# Reshaping a Nanobody Surface, One Change at a Time

The surface to be covered belongs to a DUF6923 domain-containing protein from the fungus Colletotrichum. It is built from loops and strands, rich in threonine and glycine, with scattered aspartates and a few greasy residues. The binder laid over it is a nanobody, which uses its three CDR loops and part of its framework.

Target sequence: MGYNAREEYLYAVSQDSDDYKVIRILANGSTTDVAAIKKLTTGLFNSGDVDESGQYWISTGGTDWYQYNLNPGTAGYGTLVSNGTLSGTGGYTIGDWTVVPGAGGGDLWSLGVKGQSAFLLRWNKVTKVFTVVRELGNLTGATGTTVPFWGASYATSDGFLFAFENGSGQVWRISVAGTVANLRMSDAPPSNQNDGARCLDSGAV

Starting binder sequence: QVQLQESGGGLVQPGGSLRLSCAASGSISGFIQTGWYRQPPGKQREWVATIRARGSTDYADSVKGRFAISRDNAKNTVYLQMNDLKPEDTAVYYCNAIKGRRQSWGQGTQVTVSS

Co-folded model of the target and the binder:
């Protein structure tokens, strides 16, 4: 589970039963409703991030994506800009996606899993297609019946993706450009940074 | 609380066919993907096939053209049709599902391909 704070506001998807909403989280922990999400497919959202243009990109991890405008003070604030289906998912299991500042033109990055191997995936915001950027191998050292699931991620301004593997609790730093070796950080970050989105995500793993 | 239960495994001769079923205890319409993995004797669990909520499918190269994954939302069941079975297909087959950030597994069903 990762904390992804960017700008002056935190945004999440509230997934109570049938009432999916985009919410804004204030510094005091209170929330305001920003938009109702008309559910266009079945399935819980598991992926979301706000890009540098104030666009909120959410997904069901392998089926549908939605773009909401979250630029305060614009006429389109809180409105659905576009949505569609994911393509190019290639049998990968995807548990989150993250904007990496300064990398990939603001595209979304994921660690996908196929078997025990991790793959660095990039979702192109224009073509709406995942591509495999690199195979990362068996990062967690999974054996036997264990199949990893990278259920949360966040990024820093230095072109790094930090990904959390739910089963092992491992955290890995991945250079999206591939110029620095992948690094196991710690078993988990402090839970407080995960809690902002977690307390509003009723389906969290 | 969704539980997954596989069935349809057994002993079959090379060249034969089997159809595996994965029944969910609740609606599968909320799943973002479902799939099949297998664990051959003495090996690690490996991916076989995936079907996503909108029906797109992907297959491991070793089974492509021989195996077909499908789902029936009304029956809350995912199927794996396995044709032209080979001894190397011998494994315990496991059903897998992703709902949001939760990964769920069945108990497995044994498939043995032997003359």
């Amino acid at each position: 589970m990762g904390y992804n704070a960017r700008e002056e506001y935190l945004y999440a998807v509230s997934q109570d039963s049938d009432d999916y909403k985009v919410i804004r989280i204030l510094a005091n922990g209170s929330t305001t409703d920003v938009a109702a999400i008309k559910k266009l497919t079945t399935g819980l959202f598991n992926s979301g991030d706000v890009d540098e243009s104030g666009q909120y990109w959410i997904s069901t991890g392998g089926t549908d994506w939605y773009q909401y405008n979250l630029n305060p003070g614009t006429a389109g604030y809180g409105t659905l800009v576009s949505n569609g289906t994911l393509s190019g998912t290639g049998g990968y299991t995807i548990g989150d996606w993250t904007v990496v500042p300064g990398a990939g033109g603001g595209d979304l990055w994921s660690l996908g899993v196929k078997g025990q191997s991790a793959f660095l995936l990039r979702w192109n915001k224009v073509t709406k297609v995942f591509t495999v950027v690199r195979e990362l191998g068996n990062l967690t050292g999974a054996t036997g019946t264990t199949v990893p699931f990278w259920g949360a991620s966040y990024a820093t301004s230095d072109g790094f993706l930090f990904a959390f593997e739910n089963g092992s609790g491992q955290v890995w730093r991945i250079s999206v450009a591939g110029t620095v070796a992948n690094l196991r950080m710690s078993d988990a970050p402090p839970s407080n940074q995960n809690d902002g989105a977690r307390c509003l995500d009723s389906g969290a793993v | 609380q969704v539980q997954l239960q596989e069935s349809g495994g057994g002993l079959v001769q090379p060249g034969g066919s089997l159809r595996l079923s994965c029944a969910a205890s609740g609606s599968i319409s909320g799943f973002i993907q479902t799939g099949w993995y297998r664990q051959p004797p003495g090996k690690q669990r490996e991916w076989v096939a995936t079907i996503r909520a909108r029906g797109s499918t992907d297959y491991a190269d070793s089974v492509k053209g021989r195996f077909a994954i499908s789902r029936d939302n009304a029956k809350n069941t995912v199927y794996l049709q396995m044709n032209d079975l080979k001894p190397e297909d011998t494994a315990v087959y496991y059903c897998n599902a992703i709902k949001g950030r939760r990964q769920s597994w069945g108990q497995g069903t044994q498939v043995t391909v032997s003359s």

Numbering is sequential along each chain, not an antibody scheme. All structures and outcomes here are computed, not measured, and whether any design truly binds is unknown.

In the starting model, the binder's CDR2 lies near the target's Thr63, Asp64, Thr89 and Gly91. CDR3 reaches Asn46, Asp96 and Asp201, and the framework rests against Val147. Every change is made in the binder and judged against the incumbent, the best design so far. A design that outranks the incumbent replaces it; otherwise its changes are dropped.

## The CDR2 arginines and the CDR3 loop

The first design combines p.Arg52Val in CDR2 with p.Arg102Lys in CDR3. Arg52 lies against the target's Gly62 and Thr89, and its side chain hydrogen-bonds to Thr89 and to the backbone of Thr89 and Tyr92. Arg102 only grazes Phe149. Due to p.Arg52Val and p.Arg102Lys, the interaction is predicted to be severely undermined, and the starting design remains the incumbent. Val52 now rests on Thr63 alone, while Lys102 grazes Phe149 just as Arg102 did. Valine cannot make hydrogen bonds through its side chain, which likely contributes.

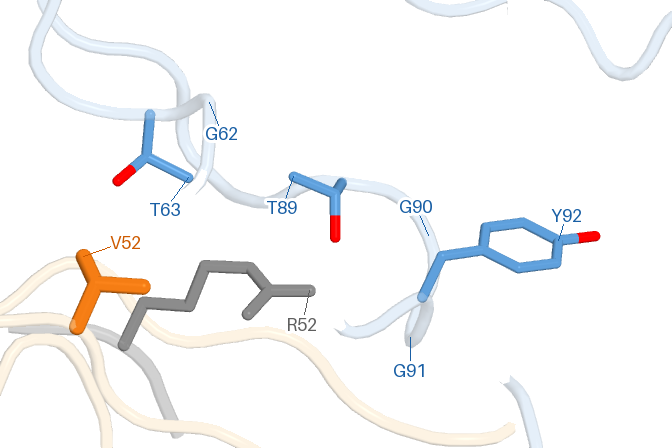
Close-up of p.Arg52Val near the target's Thr63, Thr89 and Tyr92, with the old side chain gray, the new one orange and target residues blue. Each close-up shows one of several predicted models, with close polar atoms joined by dashes; the description keeps to bonds found in a majority of the models.

Next come p.Arg54Gln in CDR2 and p.Gln103Ser in CDR3. Arg54 sits against the target's Thr63 and Thr85 and forms a salt bridge with Asp64; Gln103 hydrogen-bonds to the backbone of Val147. Relative to the incumbent, this pair is predicted to bind much worse, so neither change is kept. The model gives no trustworthy placement for the variant, so its new contacts cannot be read. Serine is shorter than glutamine and may fall short of Val147, but the pair does not show which change matters more.

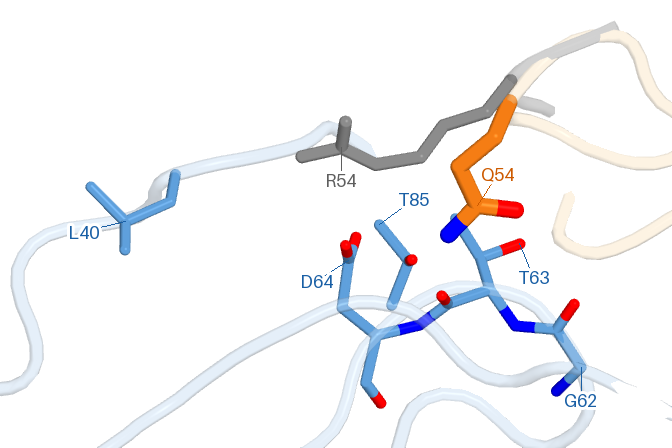
Close-up of p.Arg54Gln, laid onto the earlier design's pose, near the target's Thr63, Asp64 and Thr85.

## CDR1 beside the target's loops

This design joins p.Gly30Arg in CDR1 to p.Ala53Gly in CDR2. Gly30 lies at the fringe of the target's Thr42, Gly43 and Leu44, and Ala53 rests on Thr63. For the p.Gly30Arg and p.Ala53Gly variant, predicted affinity relative to the incumbent rises clearly, and both changes are carried forward. Arg30 hydrogen-bonds to the target's Tyr20 and pairs backbone to backbone with Leu44, although it also sits near the like-charged Lys39. Gly53 has only slight contact with Thr63. The long, polar arginine probably reaches partners that glycine cannot, but the two changes are not tested apart.

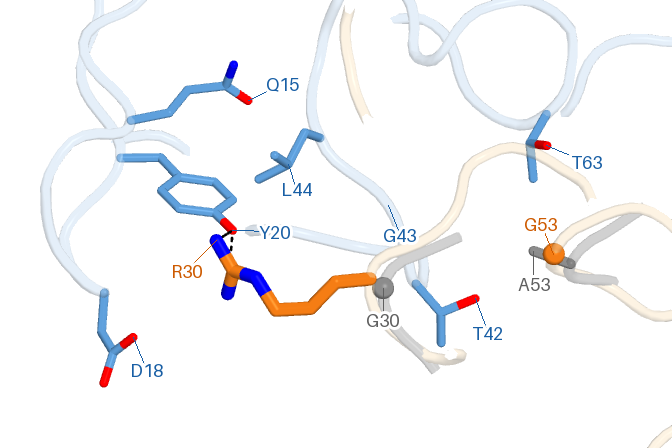
Close-up of p.Gly30Arg and p.Ala53Gly near the target's Tyr20, Leu44 and Thr63.

## The glycine stretch and the CDR3 loop

p.Arg52Gly is tried alone. In the new incumbent, Arg52 hydrogen-bonds through its side chain to the target's Thr89 and to the backbone of Tyr92. The p.Arg52Gly variant is predicted to bind less strongly, by a plain margin, and Arg52 stays. Gly52 has no lasting contact with the target. With no side chain, glycine presumably leaves the spot empty.

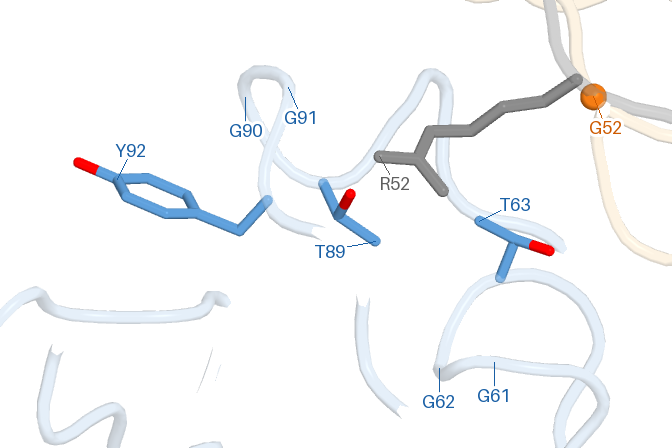
Close-up of p.Arg52Gly near the target's Thr63, Thr89 and Tyr92.

The next design makes two changes in CDR3, p.Arg101His and p.Gln103Ile. Arg101 lies against the target's Asn46, and its backbone hydrogen-bonds to Asn166. Gln103 hydrogen-bonds to the backbone of Val147 and touches Phe149. Due to p.Arg101His and p.Gln103Ile, the interaction is predicted to be badly undermined, and the incumbent stands. The variant's placement is too uncertain to reveal new contacts. Isoleucine's side chain cannot replace the hydrogen bond made by Gln103, a plausible part of the loss, though the share due to His101 is unknown.

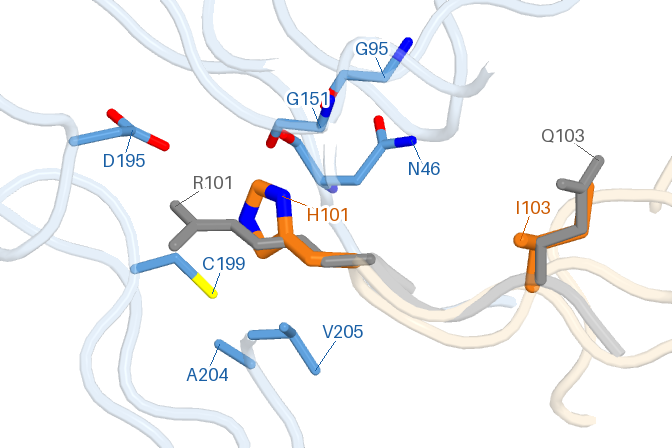
Close-up of p.Arg101His and p.Gln103Ile near the target's Asn46 and Gly151.

p.Asp58Thr in CDR2 is now paired with p.Gly100Asn in CDR3. Asp58 rests on the target's Gly90 and Gly91, and the backbone of Gly100 hydrogen-bonds to Asn46. Relative to the incumbent, the pair is predicted to bind far worse, and both changes are dropped. Thr58 touches Gly90 and hydrogen-bonds to its backbone but loses Gly91. Asn100 gives up the bond to Asn46 and merely brushes Gln15 and Leu44. Backbone bonds from the binder's Ser29 and Arg30 disappear too. Asparagine is bulkier than glycine and may crowd the loop, but the pair cannot be untangled.

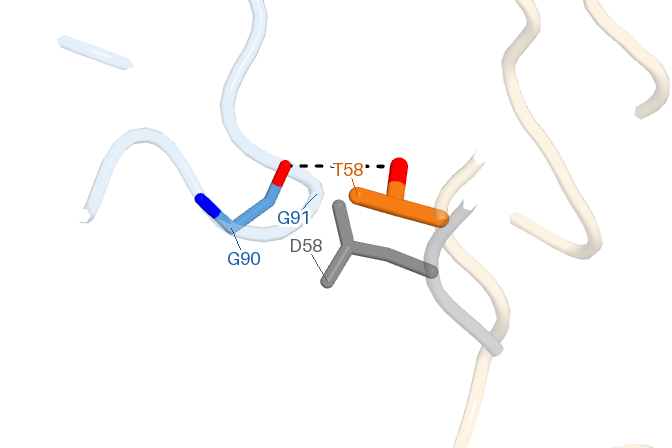
Close-up of p.Asp58Thr near the target's Gly90 and Gly91.

p.Arg52Gly returns, this time with p.Asp58Asn. The old contacts are as before: Arg52 with the target's Thr89 and Tyr92, and Asp58 with Gly90 and Gly91. For this variant, predicted affinity relative to the incumbent falls steeply, and neither change is kept. Gly52 again finds no lasting contact, and Asn58 keeps Gly90 but loses Gly91. Since p.Arg52Gly alone is predicted to cost less, p.Asp58Asn appears to add harm of its own. Asparagine is close to aspartate in size but uncharged, so the negative charge may matter here.

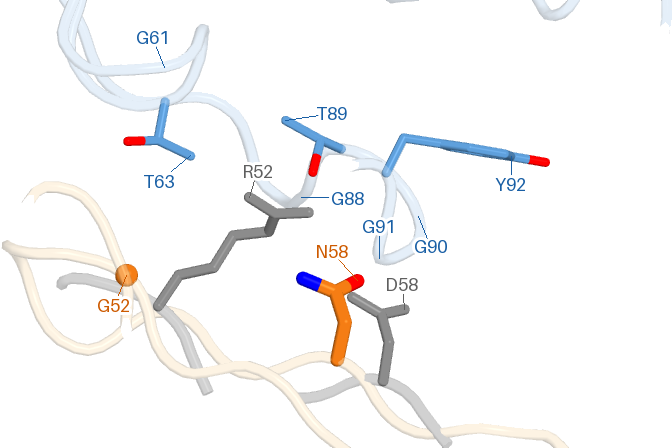
Close-up of p.Arg52Gly and p.Asp58Asn near the target's Thr89, Gly90 and Gly91.

Another design puts p.Arg52Leu in CDR2 and p.Ile98Arg in CDR3. Arg52 has its polar contacts with the target's Thr89 and Tyr92, while Ile98 nestles against Thr93 and Phe149. The p.Arg52Leu and p.Ile98Arg variant is predicted to bind much less strongly, so the incumbent is unchanged. No reliable placement emerges, and the new contacts stay unknown. A charged arginine is likely a poor substitute for isoleucine beside Phe149, and leucine lacks Arg52's polar groups; either could contribute.

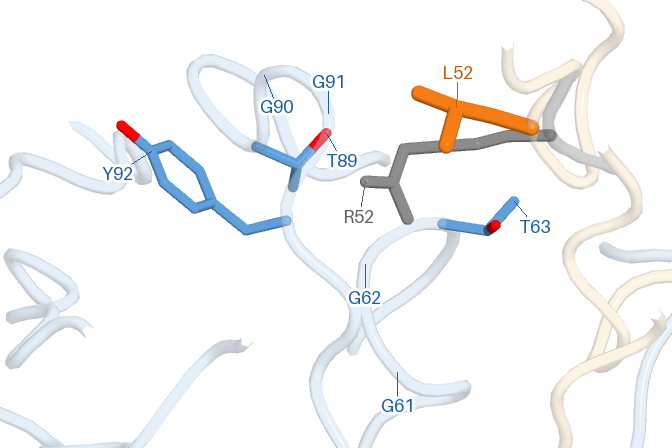
Close-up of p.Arg52Leu, laid onto the earlier design's pose, near the target's Thr63, Thr89 and Tyr92.

p.Arg54Thr and p.Arg101Gly are made together. Arg54 touches the target's Thr63, forms a salt bridge with Asp64 and hydrogen-bonds to the backbone of Leu40. Arg101 lies on Asn46, with its backbone bonded to Asn166. Due to p.Arg54Thr and p.Arg101Gly, the interaction is predicted to be heavily undermined, and both arginines remain. Again the model offers no dependable placement. Glycine has no side chain to fill Arg101's place, which may explain part of the drop.

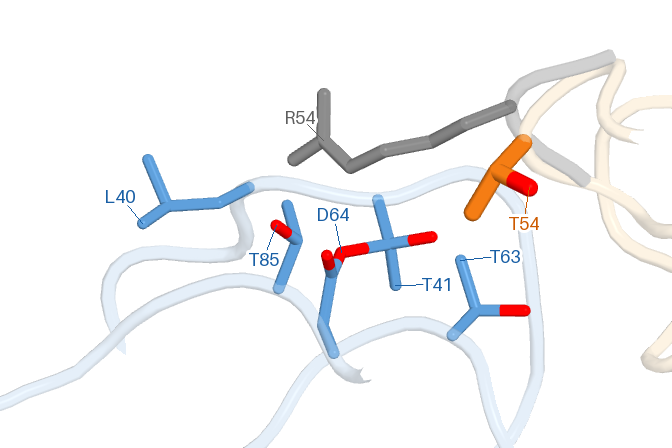
Close-up of p.Arg54Thr, laid onto the earlier design's pose, near the target's Leu40, Thr63 and Asp64.

## Where CDR1 and CDR2 share the target

p.Phe31Tyr in CDR1 accompanies p.Arg54Val in CDR2. Phe31 hardly meets the target's Gly43, whereas Arg54 has its contacts with Leu40, Thr63 and Asp64. Relative to the incumbent, this pair is predicted to bind worse, by a plain margin, and is set aside. Tyr31 gains a good deal: it touches Leu40, Gly43, Thr60 and Thr63 and hydrogen-bonds to Asp64. Val54 keeps only faint contact with Thr63 and Thr85. Its nonpolar side chain cannot replace Arg54's polar contacts, and Tyr31's gains seemingly do not make up for that.

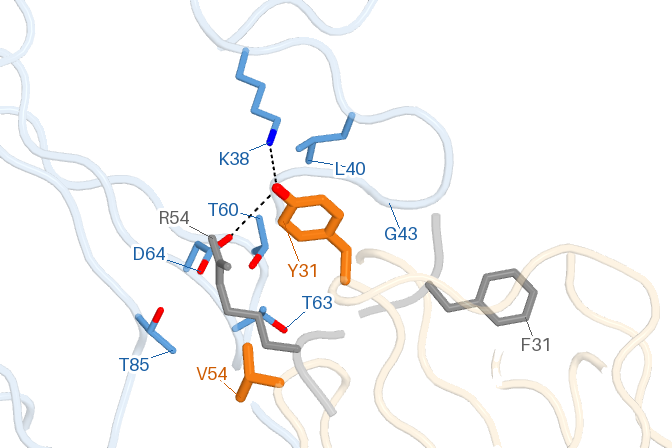
Close-up of p.Phe31Tyr and p.Arg54Val near the target's Leu40, Thr63 and Asp64.

p.Arg102Asn, near the end of CDR3, is tested by itself. Arg102 has only a glancing contact with the target's Phe149. For the p.Arg102Asn variant, predicted affinity relative to the incumbent stays about level, and the change is not carried forward. Asn102 has the same glancing contact. A side chain that does so little at the interface can probably be swapped at little cost.

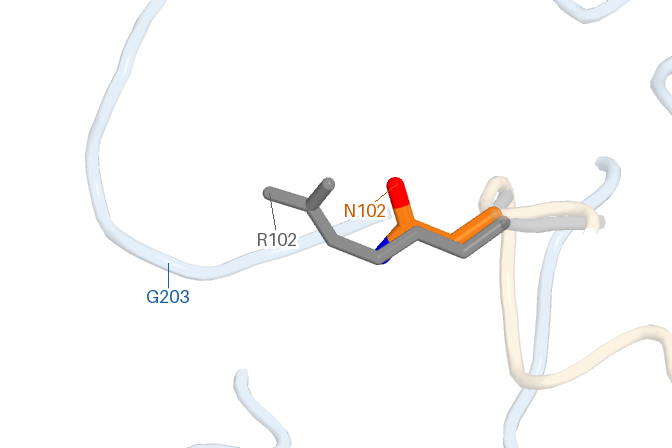
Close-up of p.Arg102Asn near the target's Gly203.

p.Ser29Ala in CDR1 is combined with p.Arg54Pro in CDR2. Ser29 touches the target's Thr42, with backbone hydrogen bonds to Thr42 and Gly43; Arg54 still engages Leu40, Thr63 and Asp64. The p.Ser29Ala and p.Arg54Pro variant is predicted to bind less strongly, again plainly so, and the incumbent holds. Ala29 keeps its touch on Thr42 and its pairing with Gly43 but loses the Thr42 bond. Pro54 rests on Thr41, Thr60 and Asp64. Proline's side chain offers no polar group, a possible reason for the decline, though Ala29 may contribute.

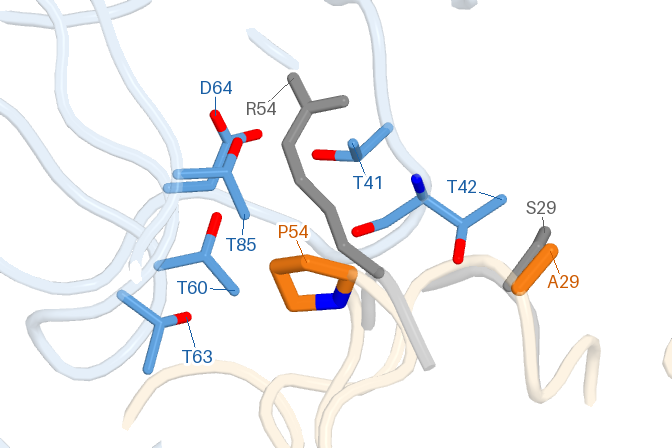
Close-up of p.Ser29Ala and p.Arg54Pro, with the old binder laid onto the new pose, near the target's Thr41, Thr42 and Asp64.

p.Arg54Asn is a single change at that same CDR2 position, where Arg54 contacts the target's Thr63, Asp64 and the backbone of Leu40. Due to p.Arg54Asn, the interaction is predicted to be clearly reinforced, and Asn54 joins the incumbent. Asn54 gives up the salt bridge, touches Thr41 and Thr85, and hydrogen-bonds to the backbone of Leu86. Nearby, the binder's Arg30 gains a hydrogen bond to the backbone of Gln15. Asparagine is smaller than arginine yet still polar, which may suit this spot.

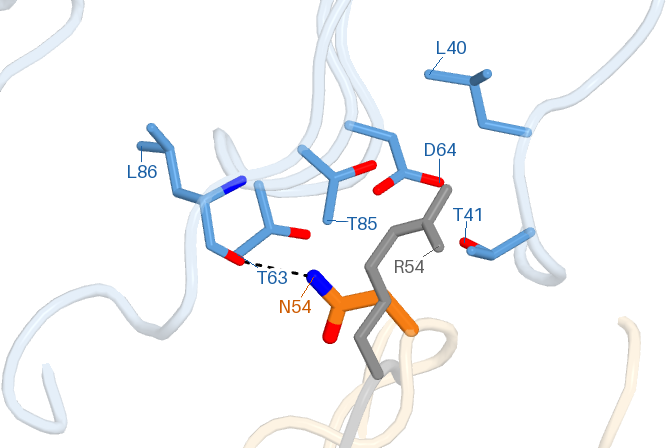
Close-up of p.Arg54Asn near the target's Leu40, Asp64 and Leu86.

p.Ser29Leu and p.Arg52His are introduced together. Ser29 touches the target's Thr42 and pairs with the backbone of Gly43. Arg52 now lies on Thr63 and hydrogen-bonds to Thr89. Relative to the incumbent, the pair is predicted to bind better, by a plain margin, and both changes are carried forward. Leu29 keeps Ser29's contacts, and His52 rests on both Thr63 and Thr89. Asn54 gains a hydrogen bond to Asp64, while Gly100 loses its backbone bond to Asn46. Histidine's ring may cover the threonines well, but the gain cannot be assigned to either change alone.

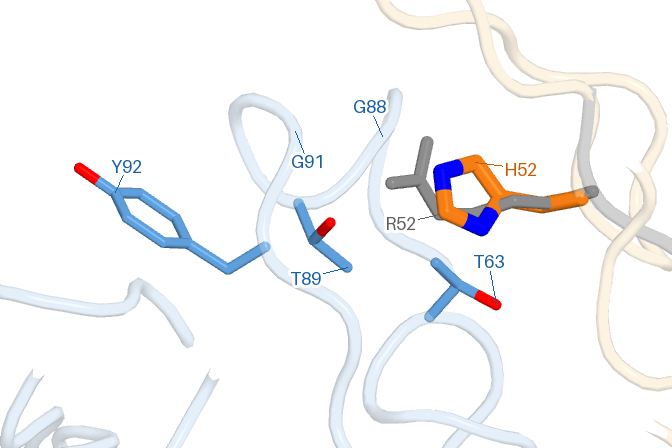
Close-up of p.Arg52His near the target's Thr63, Thr89 and Tyr92.

Another pair joins p.Leu29Ser, which restores the original serine, to p.His52Tyr. Leu29 touches the target's Thr42 and pairs with Gly43; His52 lies on Thr63 and Thr89. For this variant, predicted affinity relative to the incumbent stays about level, so the incumbent is retained. Ser29 keeps only the Gly43 pairing. Tyr52 touches Thr63 and Gly88 and hydrogen-bonds to Thr89 and to the backbone of Thr89 and Gly91. Elsewhere, the binder's Arg71 loses its bond to Thr42. Tyrosine, like histidine, is both aromatic and polar, which may be why the swap is tolerated.

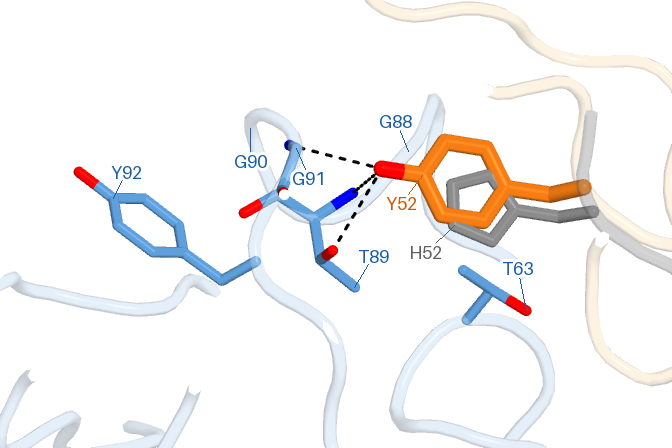
Close-up of p.His52Tyr near the target's Thr63, Thr89 and Gly91.

## The finished interface

The overall best is therefore the incumbent carrying p.Ser29Leu, p.Gly30Arg, p.Arg52His, p.Ala53Gly and p.Arg54Asn. It is predicted to bind far better than the starting design.

Final binder sequence: QVQLQESGGGLVQPGGSLRLSCAASGSILRFIQTGWYRQPPGKQREWVATIHGNGSTDYADSVKGRFAISRDNAKNTVYLQMNDLKPEDTAVYYCNAIKGRRQSWGQGTQVTVSS

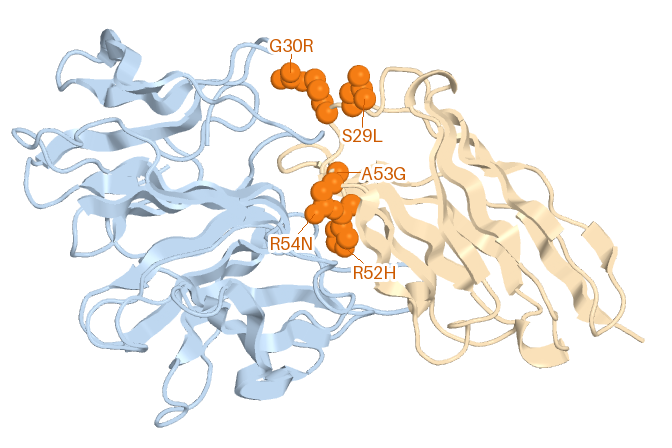
The whole final complex, target pale blue and binder pale orange, with the side chains that differ from the start shown as orange spheres.

## What this target wants from a binder

In CDR2, the predictions favor a polar ring at position 52, over the target's Thr63 and Thr89. Histidine and tyrosine both do well there, though always alongside a change at 29. Glycine is predicted to be worse on its own, and valine and leucine appear only in losing pairs. Position 54 favors asparagine, the one change tested there alone: compact, polar and within reach of Asp64 and Leu86. Valine, proline, threonine and glutamine all fare worse, each with a partner change, so being polar may not be enough. Aspartate at 58 is best kept beside the target's glycines, although it too was changed only in company.

In CDR1, an arginine at 30 looks favorable; in the final model it reaches Gln15, Asp18 and Leu44. Its benefit was tested only together with Gly53. Position 29 seems permissive, with much of its contact made through the backbone.

In CDR3, the predictions favor leaving Ile98, Gly100, Arg101 and Gln103 alone. Ile98 offers a greasy surface to Phe149, Arg101 a positive charge to Asp96 and Asp201, and Gln103 a polar group to the backbone of Val147. Every change at these positions came with a large predicted loss, but always in company, so the blame is shared. Arg102 is the exception: it has little contact, and asparagine serves about as well.

The framework also carries part of the interface, with Tyr37, Arg45 and Trp105 resting on Val147, but none of these was varied. The main things to avoid are emptying position 52, putting nonpolar side chains at 52 or 54, and disturbing the CDR3 contacts.